User: The target is a pentatricopeptide repeat-containing protein from Acer, possibly a single domain of it, and the binder is a 121-residue nanobody. Where do they meet?

Target: MQEKYNIAPKLQHYDDLIDLLARAGNLVDALKVIQHMPIEADVLAWKAILSASAKLGNVVIGEKAALRAIELNPNDFSSYVMLSNIYAKAGKWDDVA

Starting binder: QVQLQESGGGLVQAGGSLRLSCAASGRTSRILRMGWFRQAPGKEREFVAAIFLPIGNTNYADSVKGRFTISRDNAKNTVYLQMNSLKPEDTAVYYCAAKALISDSGVPKYWGQGTQVTVSS

Structure prediction before any mutation:
């Protein structure tokens, strides 16, 4: 159960690249990887972007990433928590009127 | 699209209580946050309280902490603002607001028509 059984999934390699870019603060480049990759991004890819967005305080990208992660796994409580943290860091619903 | 309708405003003496309601209708399954803002005459609209619906966690303006409580009834798509120990400075039009995941490009906000709260000395 040789090489076929031991082949790492392509998705894991894209997840690792997206995580690397997001941790470096390159959210736009991470989104470009998702846009051009030949397979659908999974919840881990979107959560990596969401986590980095929360750290950087990027509400626009963070909301998009949370939407995608929640669509892929509505029961993933951590995505809701990270989005909640983005709103807390941005302040008290920073949109006035 | 989401529509919001406030109710429960009125005249109350200082130290009294009121409970505001905000009923949401339309595409309510995608609402992430609901909350309250207020606007006194001649002043800018200010944040009062919000609830993040998926988790239930809440945020309050410092001026209302300990006196106001936001809560929800998901079955009725309604949020409430329990206002206790009211002061004359709480006099304002209270607006319900919601953020919903309806657009691919963002999380649009929706506003109600407002309900008047008047606190007499």
């Amino acid at each position: 159960m040789q090489e076929k059984y031991n082949i790492a999934p392509k998705l894991q390699h894209y997840d690792d690249l997206i995580d690397l870019l997001a941790r470096a603060g390159n959210l736009v480049d991470a989104l470009k990887v998702i846009q051009h990759m030949p397979i659908e991004a999974d919840v881990l890819a979107w959560k990596a972007i969401l986590s980095a967005s929360a750290k950087l305080g990027n509400v626009v990208i963070g909301e998009k990433a949370a939407l995608r992660a929640i669509e892929l796994n509505p029961n993933d409580f951590s995505s809701y928590v990270m989005l909640s943290n983005i709103y807390a860091k941005a302040g008290k619903w920073d949109d006035v009127a | 699209q989401v529509q919001l309708q406030e109710s429960g405003g009125g005249l109350v003496q200082a130290g009294g209580s009121l409970r505001l309601s905000c009923a949401a209708s339309g595409r309510t399954s995608r609402i992430l946050r609901m909350g309250w803002f207020r606007q006194a005459p001649g002043k800018e609209r200010e944040f009062v309280a919000a609830i993040f619906l998926p988790i239930g966690n809440t945020n309050y303006a410092d001026s209302v902490k300990g006196r106001f409580t936001i809560s929800r009834d998901n079955a009725k798509n309604t949020v409430y603002l329990q206002m206790n120990s009211l002061k004359p400075e709480d006099t304002a039009v209270y607006y319900c607001a919601a953020k919903a995941l309806i657009s691919d490009s963002g999380v649009p906000k929706y506003w109600g028509q407002g309900t008047q709260v008047t606190v007499s000395s």

Advisor: The site spans target helices, including E63, L67, Y80 and Y87, and a loop containing W93 and D95. The binder's CDR2 lies against the Y80 helix, CDR3 reaches E63 and L67, and framework residues F37 and F47 help surround W93. Numbering is sequential along each chain, without an antibody scheme. Every structure, gain, loss and neutral result here is a computational estimate, not a measurement.

User: Do the binder mutations S29L, L32I and I55L raise predicted binding?

Advisor: They do, and this candidate becomes the incumbent, the design that later mutations build on. In CDR2, L55 keeps the contact with target V81 and adds F77, perhaps because leucine branches farther from the backbone. In CDR1, I32 rests against target Y87, which L32 only grazed. Position 29 makes no lasting contact either way, and binder K109 stops packing against target D95. No single mutation can take the credit.

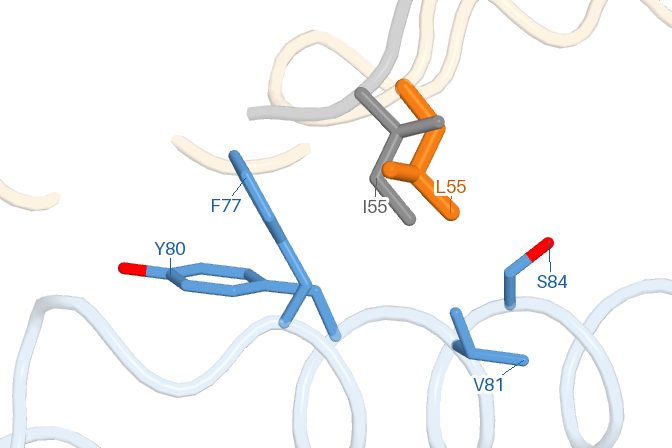
I55L beside target F77, Y80, V81 and S84, with the old side chain gray, the new one orange and target residues blue. These views use one predicted model apiece and draw its polar contacts as dashes; the discussion ignores those that don't recur across predictions.

User: Is the binder expected to bind better with A50F and K99V?

Advisor: No, far worse. In the incumbent, A50 in CDR2 and K99 in CDR3 both touch target W93, and K99 forms a salt bridge with target E63. Valine cannot keep that charge pair, and phenylalanine may crowd the tryptophan. The candidate has no reliable pose, so this explanation is an inference.

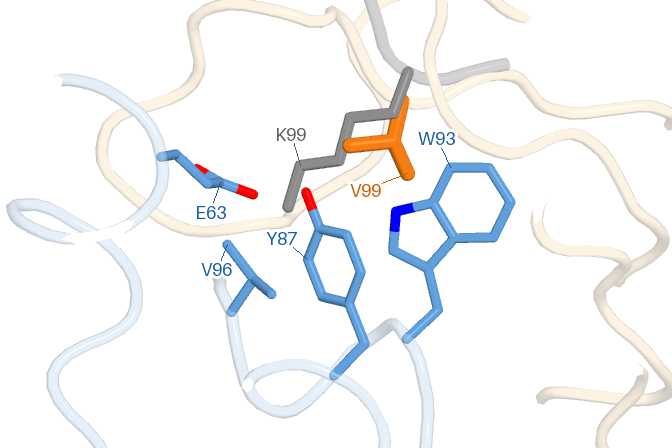
K99V laid onto the incumbent's pose, near target E63, Y87 and W93.

User: Do G35D, P54I and S103N help or harm modelled binding?

Advisor: They harm it greatly. Binder G35 lies at the edge of target W93, P54 sits against Y80, and S103 hydrogen-bonds to E71. The new contacts are uncertain, but aspartate may force a charge into a tight space, and losing proline may loosen CDR2.

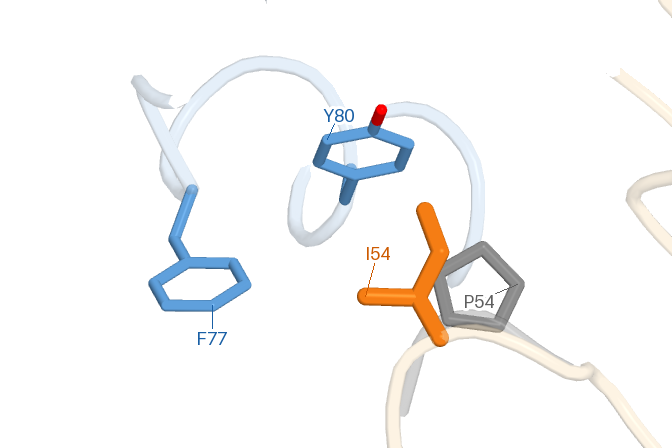
P54I laid onto the incumbent's pose, near target F77 and Y80.

User: Say whether R30S, R33P and A97P raise predicted binding.

Advisor: They don't; they lower it sharply, leaving no dependable pose. Binder R30 only brushes target E71, but R33 lies against Y87 and W93, and binder A97 also meets W93. Proline restricts the backbone and removes a hydrogen-bond donor, so it could distort both CDR1 and the base of CDR3.

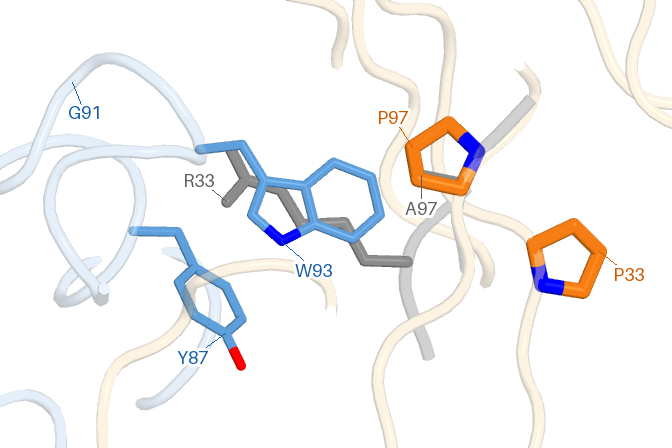
R33P and A97P overlaid on the incumbent's pose, near target Y87, G91 and W93.

User: Is binding predicted to be better with R33H, S103N and K109M?

Advisor: No, worse, and the binder's placement is uncertain. Histidine may be too short to span target Y87 and W93 as R33 does, while asparagine may not reproduce the hydrogen bond from S103 to target E71. Binder K109 has only a glancing contact with W93 to lose.

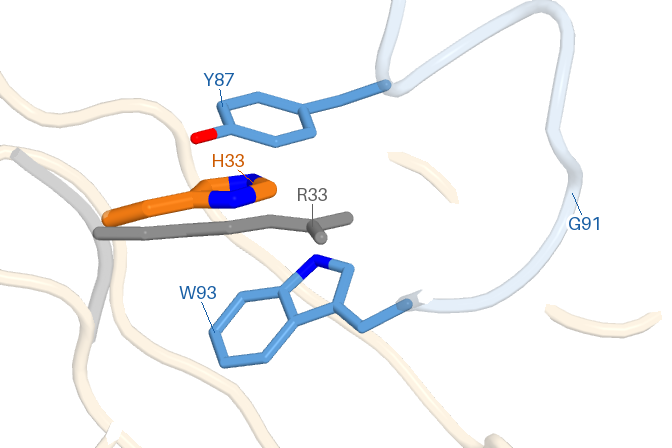
R33H beside target Y87, G91 and W93.

User: Tell me plainly whether L55V, L101M and K109Y help or harm computed binding.

Advisor: Neither, really, so the incumbent stays. V55 keeps leucine's contacts with target F77 and V81. In CDR3, M101 retains target L67 and adds A66 and I70, while Y109 settles against W93 and V96, where lysine hardly engages. The added contacts don't explain the flat result.

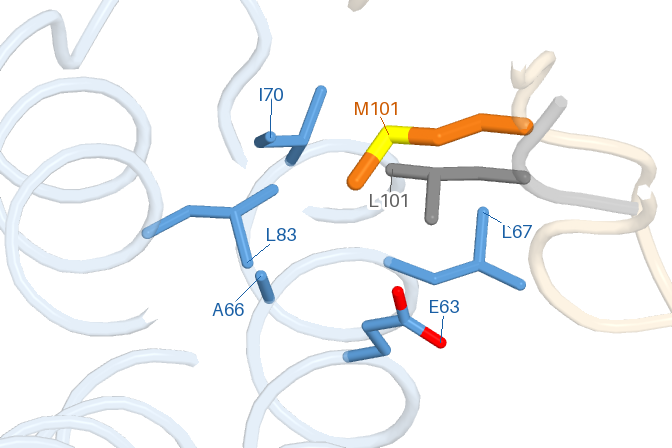
L101M among target E63, A66, L67, I70 and L83.

User: Are R33D, L101M and V107T expected to raise binding?

Advisor: No, they are expected to lower it steeply. The incumbent's R33 covers target Y87 and W93, L101 meets L67, and V107 meets E63; their replacements cannot be placed reliably. Aspartate is a plausible culprit, since a short, negative side chain is a poor substitute for arginine against aromatic rings, but its effect is not isolated.

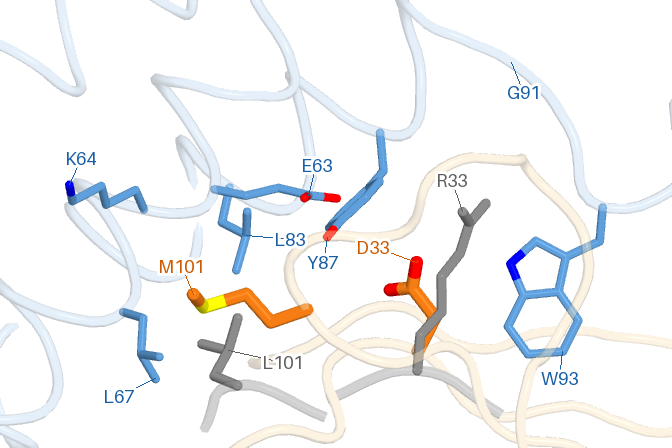
R33D and L101M with target E63, L67, Y87 and W93.

User: Does the binder do better in the predictions with G35P, L101Q and S105N?

Advisor: No, much worse, with no convincing bound arrangement. Glutamine puts a polar amide where L101 makes a hydrophobic contact with target L67. Proline may strain the backbone at G35, next to target W93. Binder S105 has no stable contact to begin with.

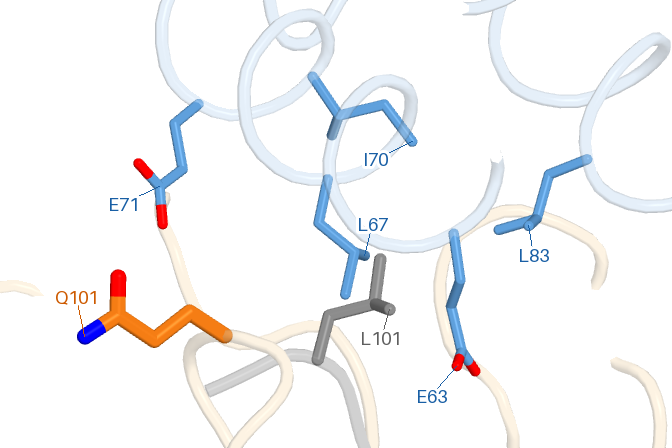
L101Q near target E63, L67, I70 and E71.

User: Do R33Q and P54Y help or harm predicted binding?

Advisor: They harm it. Glutamine removes the positive charge that R33 holds against target Y87 and W93, and tyrosine replaces the compact proline against Y80. Either could weaken the fit to these aromatic residues, though the candidate's pose is too uncertain to tell.

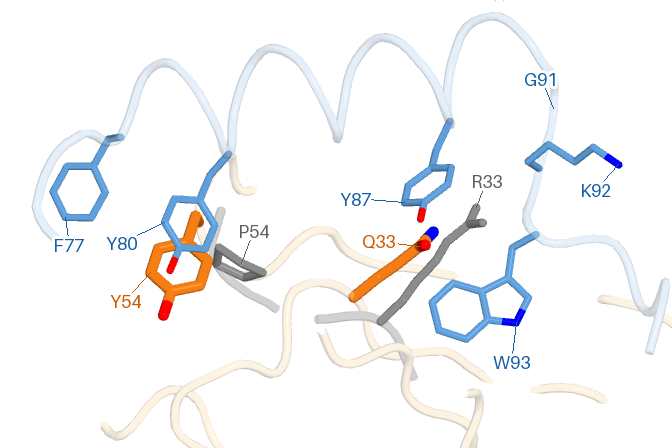
R33Q and P54Y with target F77, Y80, Y87 and W93.

User: Say whether P54Y and V107R raise modelled binding.

Advisor: They don't; it falls a long way, and no trustworthy pose emerges. The proline against target Y80 is again lost. Arginine might seem a good partner for target E63, which V107 touches, but binder K99 already pairs with that glutamate, and another long, positive side chain may not fit.

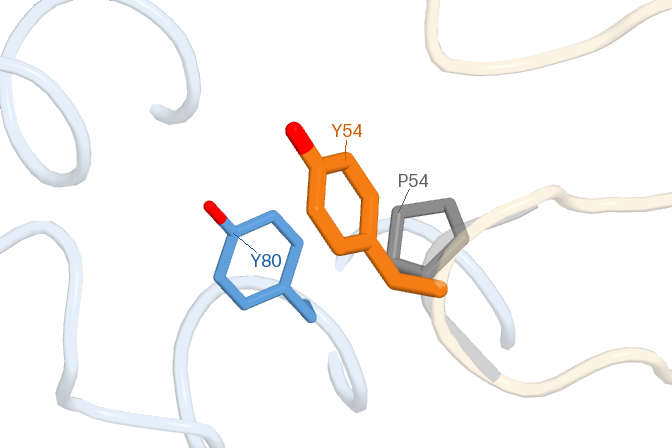
P54Y laid onto the incumbent's pose beside target Y80.

User: Is the binder predicted to bind better with R33F and L55Q?

Advisor: No, far worse. Phenylalanine offers target Y87 and W93 a ring but lacks arginine's charge and flexibility. Glutamine brings a polar group to the hydrophobic patch at target F77 and V81 that L55 covers. Without a settled pose, both remain possible causes.

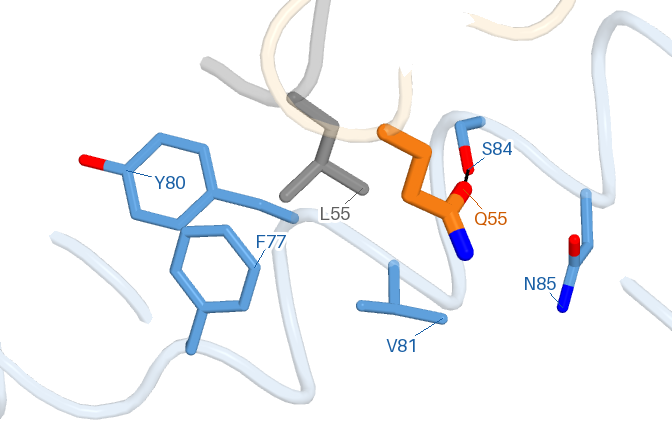
L55Q near target F77, Y80, V81 and S84.

User: Do F52L and A97G help or harm computed binding?

Advisor: They harm it badly, and the pose becomes doubtful. Binder F52 nestles among target Y80, L83, S84 and Y87, a broad surface that leucine probably fills less well. Glycine also removes the methyl group of binder A97, which sits against target W93.

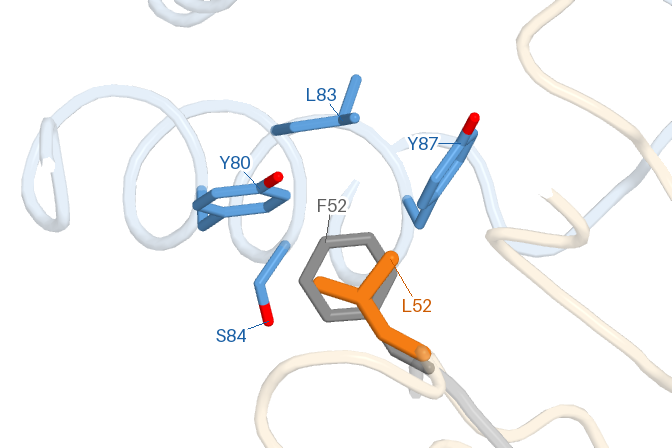
F52L among target Y80, L83, S84 and Y87.

User: Do L55R and K109R raise predicted binding?

Advisor: They don't; they lower it greatly. K109R conserves the charge at a position that only skims target W93. L55R is the more drastic change, putting a charge where leucine meets target F77 and V81. That makes it the likelier cause, although no reliable structure supports the inference.

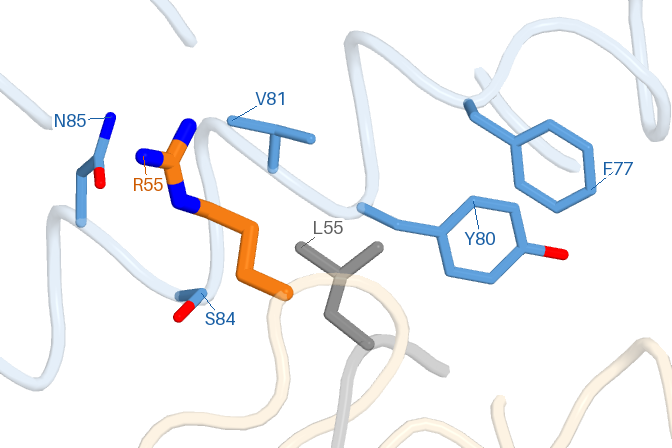
L55R near target F77, Y80, V81 and S84.

User: Is binding expected to be better with L101M and G106T?

Advisor: Yes, far better, and this candidate becomes the incumbent. Where G106 has no lasting contact, T106 lies against target V59, V60 and E63 and makes a backbone hydrogen bond to W93. The pose shifts, and position 101 trades target L67 for I70 and E71.

Elsewhere, binder I32 picks up target L67, F37 reaches D95, and framework R45 forms a salt bridge with D95. Binder A97 leaves W93, and V107 leaves E63. Threonine may anchor CDR3 by adding surface and limiting flexibility, while the flexible methionine adapts. Earlier candidates with L101M show no gain, which hints at G106T or the pairing, but neither mutation appears alone.

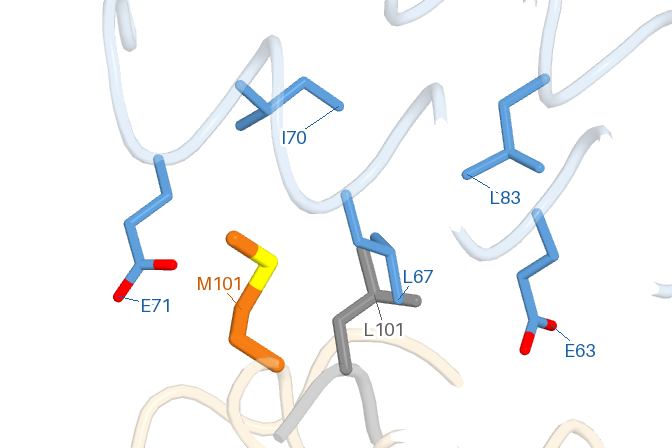
L101M among target E63, L67, I70, E71 and L83.

User: Tell me plainly whether N57T and I102T help or harm modelled binding.

Advisor: They help, and both join the incumbent. In CDR2, N57 simply rests against target S84, whereas T57 hydrogen-bonds to it, perhaps because its hydroxyl is well placed in this pose. Position 102 has no persistent target contact before or after, though an indirect contribution is possible.

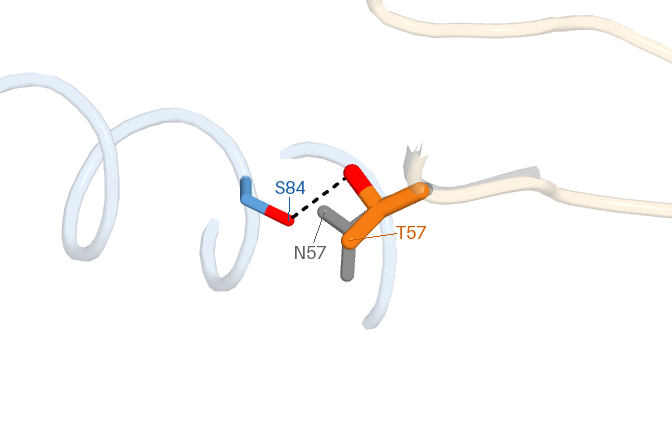
N57T beside target S84.

User: Say whether R33Y, G35S and P108F raise computed binding.

Advisor: They don't; they reduce it severely. All three positions border target W93: R33 also touches Y87, G35 makes only faint contact, and P108 also touches D95. The new arrangement is unresolved, but added bulk could crowd the tryptophan, and losing proline could relax CDR3.

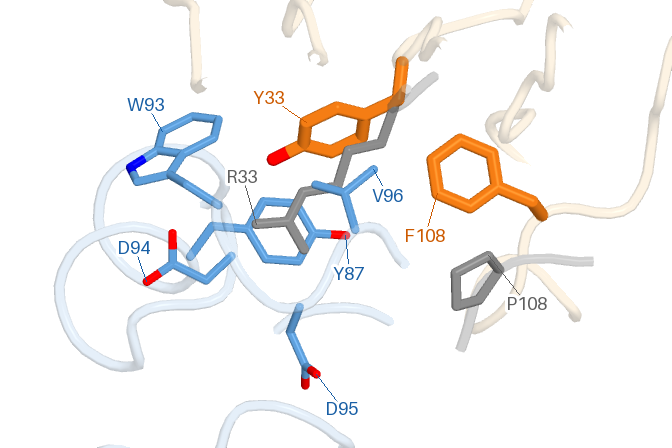
R33Y and P108F with target Y87, W93, D95 and V96.

User: Is the binder predicted to bind better with R33Q and P54V?

Advisor: No, far worse, with no credible pose. Glutamine again replaces the arginine against target Y87 and W93. Valine is hydrophobic and close to proline in size, but lacks the backbone ring that may hold CDR2 against target Y80. The two effects cannot be separated.

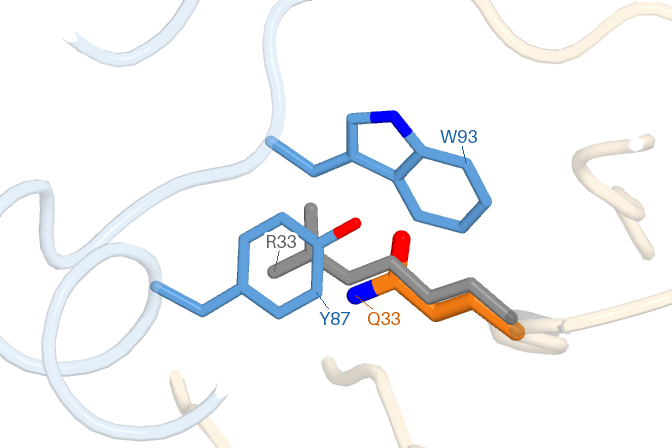
R33Q overlaid on the incumbent's pose beside target Y87 and W93.

User: Which design comes out best overall?

Advisor: The one carrying S29L, L32I, I55L, N57T, L101M, I102T and G106T. It is predicted to bind far better than the starting nanobody, and its interface is modelled with confidence.

Final binder: QVQLQESGGGLVQAGGSLRLSCAASGRTLRIIRMGWFRQAPGKEREFVAAIFLPLGTTNYADSVKGRFTISRDNAKNTVYLQMNSLKPEDTAVYYCAAKAMTSDSTVPKYWGQGTQVTVSS

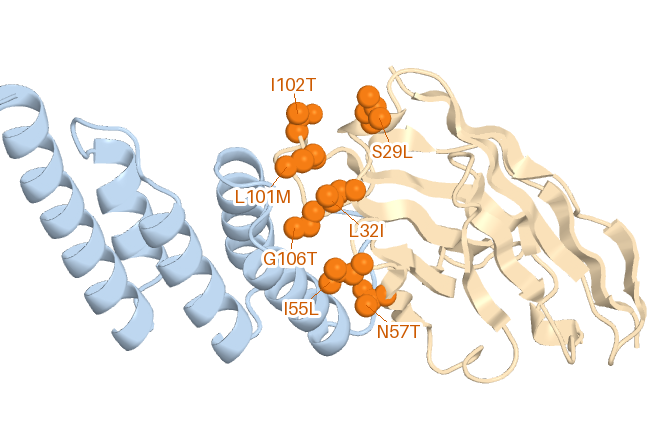
The whole final complex, with the target pale blue, the binder pale orange and side chains that differ from the start as orange spheres.

User: What does this target want from a binder?

Advisor: The predictions favor enclosing target W93 with the binder's aromatic F37 and F47, small A50, compact P108 and long, positive R33 and K99. Salt bridges flank that cluster, from binder K99 to target E63 and from binder R45 to target D95.

Along the helices, they favor an aromatic F52 between target Y80 and Y87, proline at 54, an aliphatic residue at 55 against F77 and V81, and threonine at 57 bonding to S84. In CDR3, the favored pair is M101, against target I70 and E71, with T106, against V59, V60 and E63.

They disfavor replacing binder R33 or P54, enlarging G35, and putting polar or charged side chains at 55. Because every candidate combines mutations, these preferences are inferences, strongest where different substitutions at one position point the same way.